# Fitting a minibinder to an acyl-CoA thioesterase

The binder covers the exposed edge of a β-sheet, a neighboring helix and the loops around them on its target, an acyl-CoA thioesterase from the Terrabacteria group. The binder has 74 residues. All structures and effects on binding here come from a prediction model, so they are plausible estimates and not measurements.

Target sequence: MDIVPVTTRHLVKNADLNHHGTLFAGRMAEWFVETGLMAAAAFIPVENIVCLNIHNMVFKKPVQLGEIVKFTGKIVLAGRTSLIANICMRVGDTEIVNGFITYVNVGKNGRPIPHNVVIEATREEDIALQEQAKKLHR

Starting binder sequence: RLRIDVKFEPFEEGRLSKEEGERLVREMVREAEAEGFDPEVNISGPSFDPNDIEAVRMLLALALSMERRARARQ

Folding the sequences together gives this model.
Amino acid sequence: MDIVPVTTRHLVKNADLNHHGTLFAGRMAEWFVETGLMAAAAFIPVENIVCLNIHNMVFKKPVQLGEIVKFTGKIVLAGRTSLIANICMRVGDTEIVNGFITYVNVGKNGRPIPHNVVIEATREEDIALQEQAKKLHR
Amino acid sequence: RLRIDVKFEPFEEGRLSKEEGERLVREMVREAEAEGFDPEVNISGPSFDPNDIEAVRMLLALALSMERRARARQ
């Protein structure tokens, strides 16, 4: 199955700002994780999903009031019990945040259980992301 | 075991030293451990803003929330 992204968008409002007048980093982190979770939830029940790793999340630039932020989340690699998402946050063409989250499909008692998800990367961009994710996969 | 690794590349020098940021993260981890979790949280960067630490706190809180939900299904 080819990789299909989940996209979320948020207008940065007064209520989202820190006391410096830029987007509160906690809000940004919240949106980041939620977008990754939405991507994983397209494949496995949301109630079965736990976060195992947040890898190399890189914060690059502050975001201002009134900007529209766009998150793109996609599952780029499937292990036996895990799914690795790449999440990118942009304002226009400017990348603000990039990172990977490993989610695990769990059953009763919180134990990891297999899923049947197959991920195939066909576009150059997605192949590169999958190769990065393979280095993170354990 | 939950692991969170965050790198900060600030435009401006942050108000918290590297050591001070790391201390705040260790305090977060101790709080989670007292609640019965065993997270590993690593941050890196030349310095940190207090708001950067709040981003890490949110990441940890959300990850632990998923784990709590999974435990409660028992």

At the start, the binder's first strand pairs through backbone hydrogen bonds with the target's sheet edge, from L52 to F59. Its second helix lies across target A25, A29, V33 and C51, and its tail reaches target N109. Each trial makes one or more swaps in the binder, working from the best design so far.

## The helix and its flanking loops

Q: In trial 1, what do R69→L, A70→R and Q74→S do at the binder's C-terminal end?

A: The variant scores far below the starting design and is dropped. Binder R69 hydrogen-bonds to the backbone of target V46 and I49, which leucine's side chain cannot do. S74 loses glutamine's hydrogen bond to target N109, and binder E9 loses its backbone bond to target F59. R70 gains contact with target V50, V106 and G110. The lost polar anchors probably matter, but no single swap can be blamed.

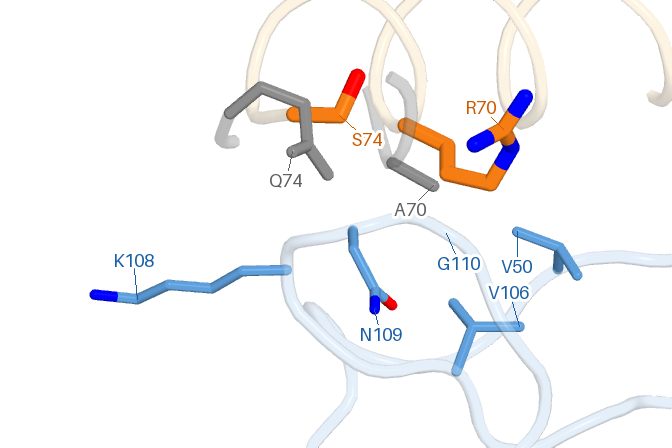
A70→R and Q74→S near target V50, V106 and N109, with old side chains gray, new ones orange and target residues blue. These views use one predicted model apiece and draw its polar contacts as dashes; the text follows the consensus of the predictions, so the two can differ.

Q: Trial 2 combines F11→G in a loop with E54→P and L62→Q in the second helix. How does it fare?

A: Predicted binding is about unchanged, so the starting design stays. G11 gives up contact with target K61 and P62, and the backbone pairing with target F59 is lost. However, P54 still meets target F24, Q62 still lies against target E30 and V33, and binder R73 gains a hydrogen bond to target G107. These positions seem tolerant, although gains and losses could be cancelling.

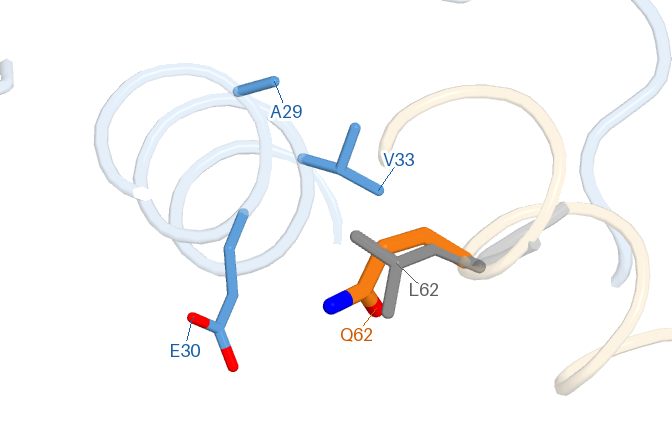
L62→Q beside target A29, E30 and V33.

Q: What happens in trial 3, with F11→L alone?

A: It scores level with the starting design and is not kept. Leucine retains target K61 but loses P62, while the binder's tail picks up target K108. An aromatic ring appears unnecessary at binder position 11.

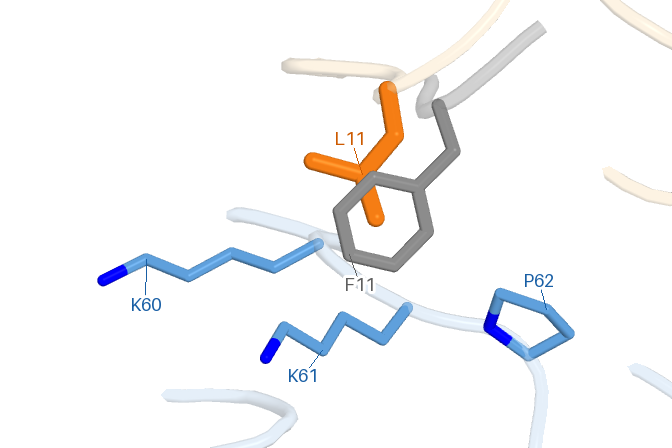
F11→L near target K60, K61 and P62.

Q: Trial 4 makes D5→E in the strand, with E54→Y and M58→H in the helix. What follows?

A: Predicted binding is weaker, and the swaps are discarded. E5 keeps the same backbone bonds, and Y54 still touches target F24. H58 adds contact with target F24 and a hydrogen bond to target E30, but loses methionine's contact with target A29. A rigid, polar ring may suit this spot less well than a flexible, greasy chain, though the trial does not isolate that swap.

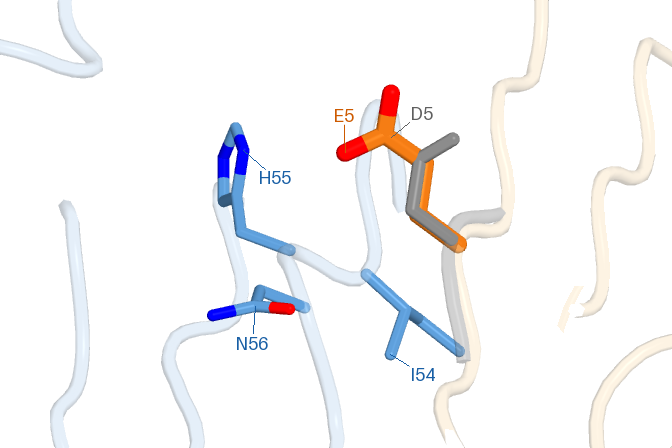
D5→E alongside target I54, H55 and N56.

Q: How do R15→W in a loop and M66→F in the helix affect the design in trial 5?

A: The pair scores below the starting design, which stays. Binder position 15 only grazes target H19 and H20 with either side chain. F66 keeps target C51 but trades V50 and Y103 for V33 and L37. The ring may fit this hydrophobic patch awkwardly, or the tryptophan may carry a cost of its own.

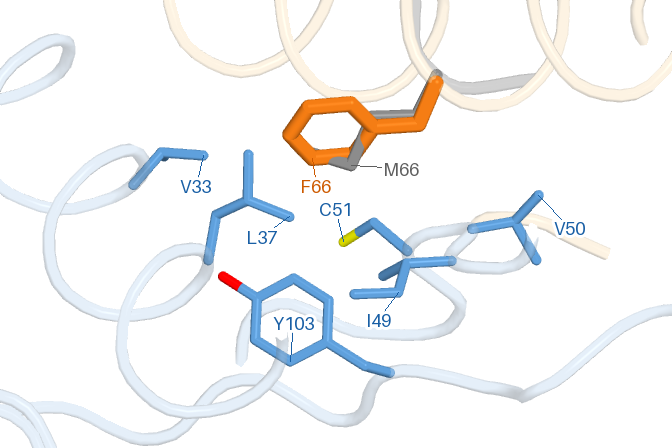
M66→F among target V33, L37, V50, C51 and Y103.

## The loop after the strand and the helix's far end

Q: Trial 6 brings E9→L and E12→Y in the loop, plus L24→I in the first helix. What is the result?

A: Predicted binding is stronger, and this becomes the best design so far, with all three swaps carried forward. Binder E12 has no lasting contact, whereas Y12 rests against target H20 and hydrogen-bonds to target T22, a good use of a ring tipped with a hydroxyl. L9 moves from target V58 and F59 to K60, and I24 stays off the interface. Binder D49 also gains contact with target H20, and binder N51 a hydrogen bond to target N18. Tyrosine is a tempting explanation, but the credit belongs to the group.

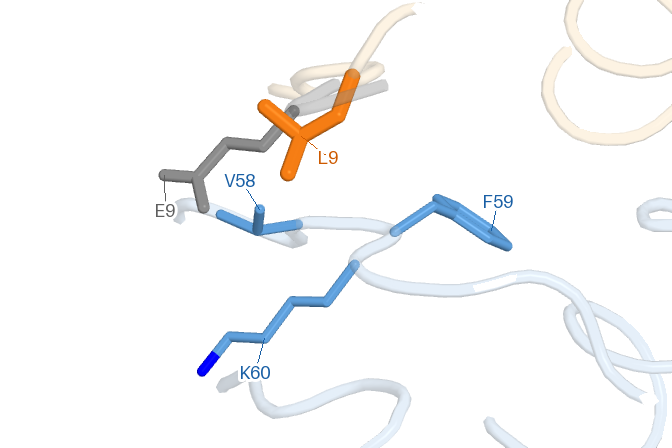
E9→L beside target V58, F59 and K60.

Q: What comes of L62→I and R73→K, both in the second helix, in trial 7?

A: The variant ties with the best design so far and is set aside. I62 covers target E30 and V33 as leucine does. K73 keeps the hydrogen bond to target N48 but loses arginine's bonds to the backbone of target E47 and G107. Those extra bonds apparently add little here.

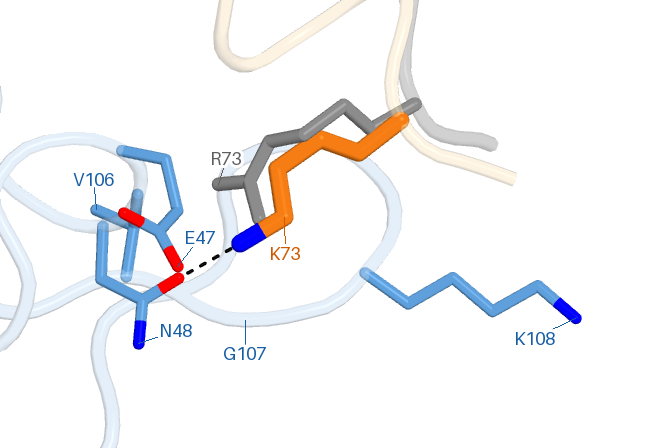
R73→K near target E47, N48, G107 and K108.

Q: Trial 8 tries L9→F, just past the strand. Does the ring change anything?

A: Yes, predicted binding weakens, so leucine stays. F9 lies on target V58 instead of K60. Nearby, binder V6 loses contact with target M57, and binder K7 loses its backbone bond to target F59. The bulkier side chain may be disturbing the strand pairing.

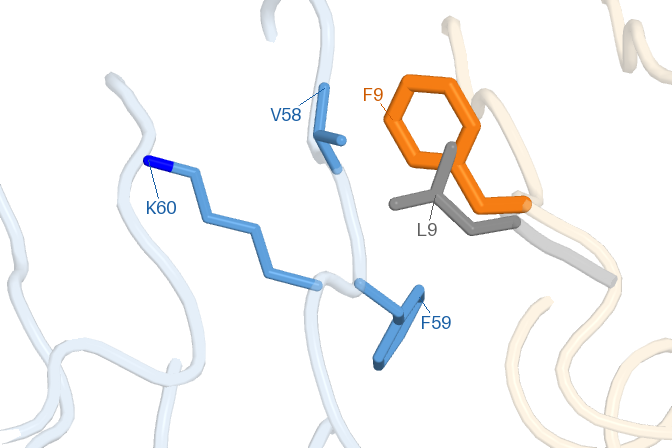
L9→F beside target V58, F59 and K60.

Q: And M66→L on its own, in trial 9?

A: It scores about the same as the best design so far, and methionine is retained. Leucine keeps target V50 and exchanges C51 and Y103 for L37. Since it loses Y103 at no evident cost, that loss alone is unlikely to explain trial 5. The patch seems to accept either aliphatic side chain.

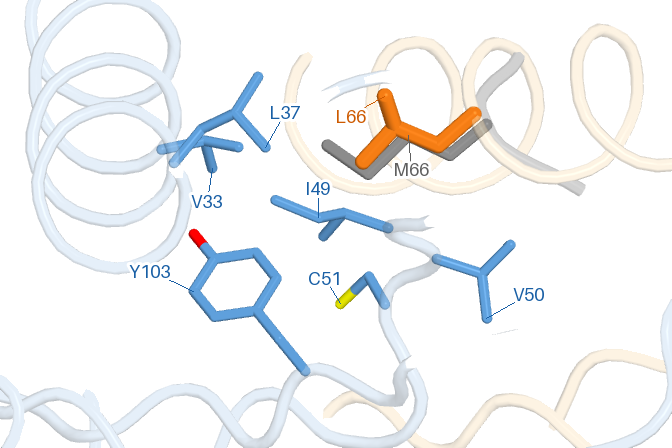
M66→L among target L37, V50, C51 and Y103.

## The two ends of the second helix

Q: Trial 10 makes N51→D near the start of the helix. What does adding a charge do?

A: The variant scores above the best design so far and replaces it. D51 keeps asparagine's hydrogen bonds to target N18 and the backbone of target A25, and adds contact with target F24. Aspartate is nearly the same shape but is a stronger hydrogen-bond acceptor, which may suit this polar site. This swap stands alone, so the gain can be assigned to it.

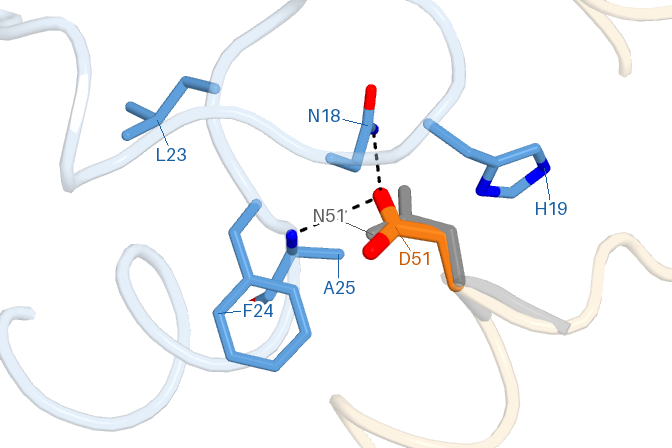
N51→D beside target N18, F24 and A25.

Q: Where do F11→K in the loop and A70→V in the helix lead in trial 11?

A: They give stronger predicted binding, and both enter the best design so far. K11 keeps contact with target K61 and P62, though not K60. Binder A70 hardly reaches target V50 and V106, while valine settles against both. Filling that hydrophobic gap is a plausible cause, given how tolerant position 11 seems, but neither swap is tested alone.

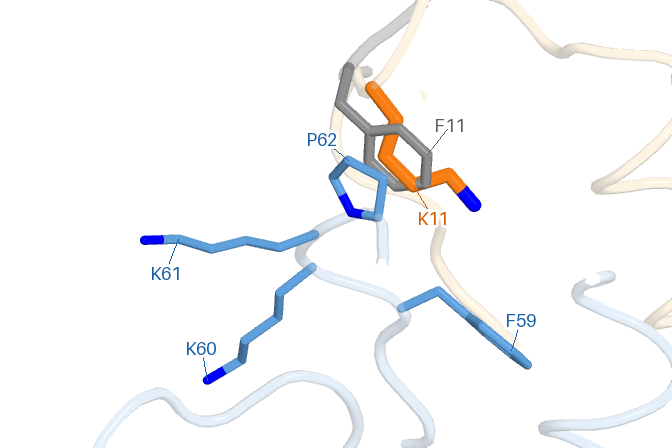
F11→K near target K60, K61 and P62.

Q: What does D51→L do in trial 12?

A: It scores below the best design so far, so aspartate remains. Leucine touches target N18 and H19 but cannot make the hydrogen bonds to target N18 and A25. Binder Y12 also leaves target H20 and T22 for F59, K60 and K61, and binder D49 loses target H20. Together with trial 10, this suggests that a small hydrogen-bond acceptor at position 51 helps organize the surrounding contacts.

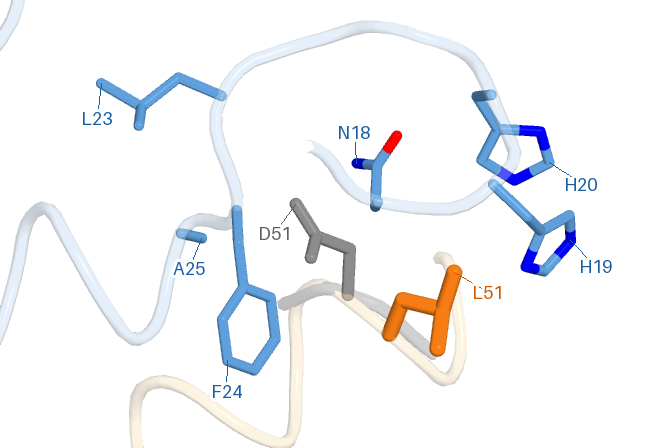
D51→L near target N18, H19, F24 and A25.

## The strand and the middle of the helix

Q: Trial 13 reverses a charge on the strand with K7→E. Does it matter?

A: Predicted binding hardly moves, and the swap is not adopted. Either residue bonds to the backbone of target M57 and F59 and leans on target V58. The hydrogen bonds come from the main chain, which probably explains the indifference to charge.

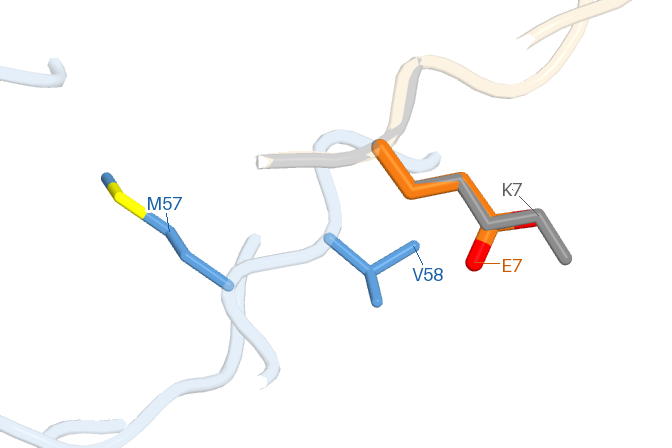
K7→E alongside target M57 and V58.

Q: How does trial 14 turn out, with R3→F in the strand and L59→F in the helix?

A: Predicted binding is weaker, and both swaps are dropped. F3 keeps the backbone pairing and adds contact with target N53. The binder's new F59 retains target A29, I54 and M57 and also reaches target F32, V33 and F59. The added contacts do not explain the decline. The ring may crowd a pocket that leucine already fills, or losing the binder's R3 may be costly.

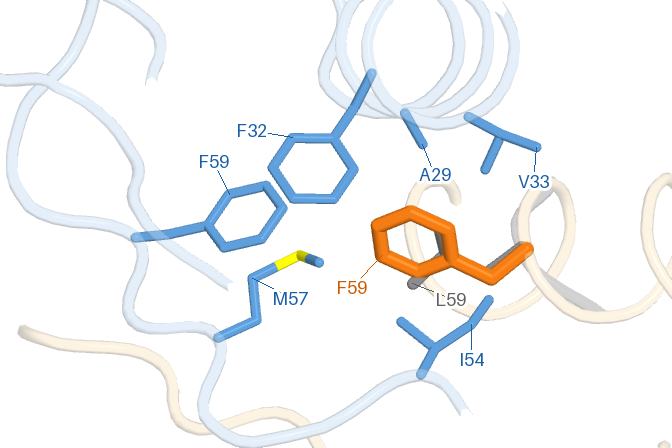
Binder L59→F among target A29, F32, V33, I54, M57 and F59.

Q: Trial 15 joins K7→E with L59→R and L62→R in the helix. What is the effect?

A: It scores far below the best design so far and is rejected. The model cannot place this binder reliably, so its contacts are unknown. K7→E is neutral alone, which points to the arginines. Binder L59 normally sits among hydrophobic target A29, I54 and M57, where burying a charge would probably be expensive. Position 62 accepts glutamine in trial 2, making 59 the likelier source of trouble.

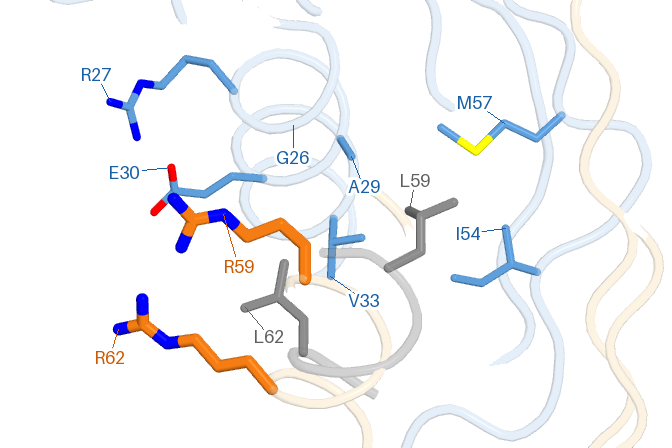
L59→R and L62→R, with the variant laid onto the earlier design's pose, near target A29, E30, V33, I54 and M57.

Q: What does E54→Y do by itself in trial 16?

A: The variant scores on a par with the best design so far, which stands. Tyrosine touches target F24 just as glutamate does, with no evident reward for pairing two rings. This hints that the decline in trial 4 comes from D5→E or M58→H, although the surrounding design differs.

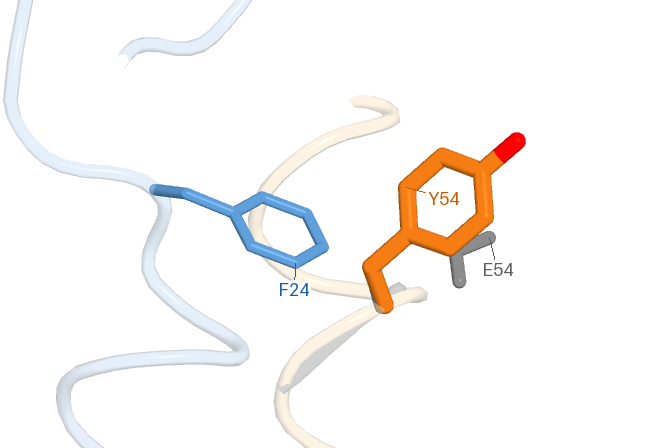
E54→Y beside target F24.

## What this target wants

The overall best is the design from trial 11, carrying E9→L, F11→K, E12→Y, L24→I, N51→D and A70→V. It scores far above the starting design, and its interface is predicted with confidence.

Final binder sequence: RLRIDVKFLPKYEGRLSKEEGERIVREMVREAEAEGFDPEVNISGPSFDPDDIEAVRMLLALALSMERRVRARQ

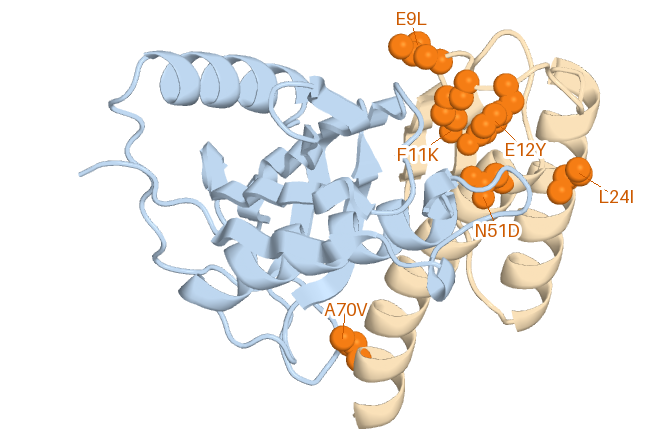
The whole final complex, with the target pale blue, the binder pale orange and side chains that differ from the start shown as orange spheres.

The predictions favor a binder strand that pairs with the target's sheet edge through positions 3, 5 and 7, while binder I4, V6 and F8 cover target I54, M57 and F59. Beside it, they favor a helix with a mostly aliphatic face: methionine at 58, leucine at 59, leucine or isoleucine at 62, methionine or leucine at 66, and probably valine at 70.

Around that core, the clearest predicted preference is aspartate at binder position 51, bonding to target N18 and A25. Binder Y12 against target H20 and T22, and the backbone-gripping R69 and Q74, also look worth keeping, though their evidence comes from grouped swaps. Binder positions 7, 11 and 54 allow varied side chains.

The predictions disfavor leucine at 51 and phenylalanine at 9. Less directly, they warn against rings at 58, 59 and 66, and against charge in the hydrophobic center. On this surface, side chains that match the size and polarity of their site appear to do better than those that simply touch more of the target.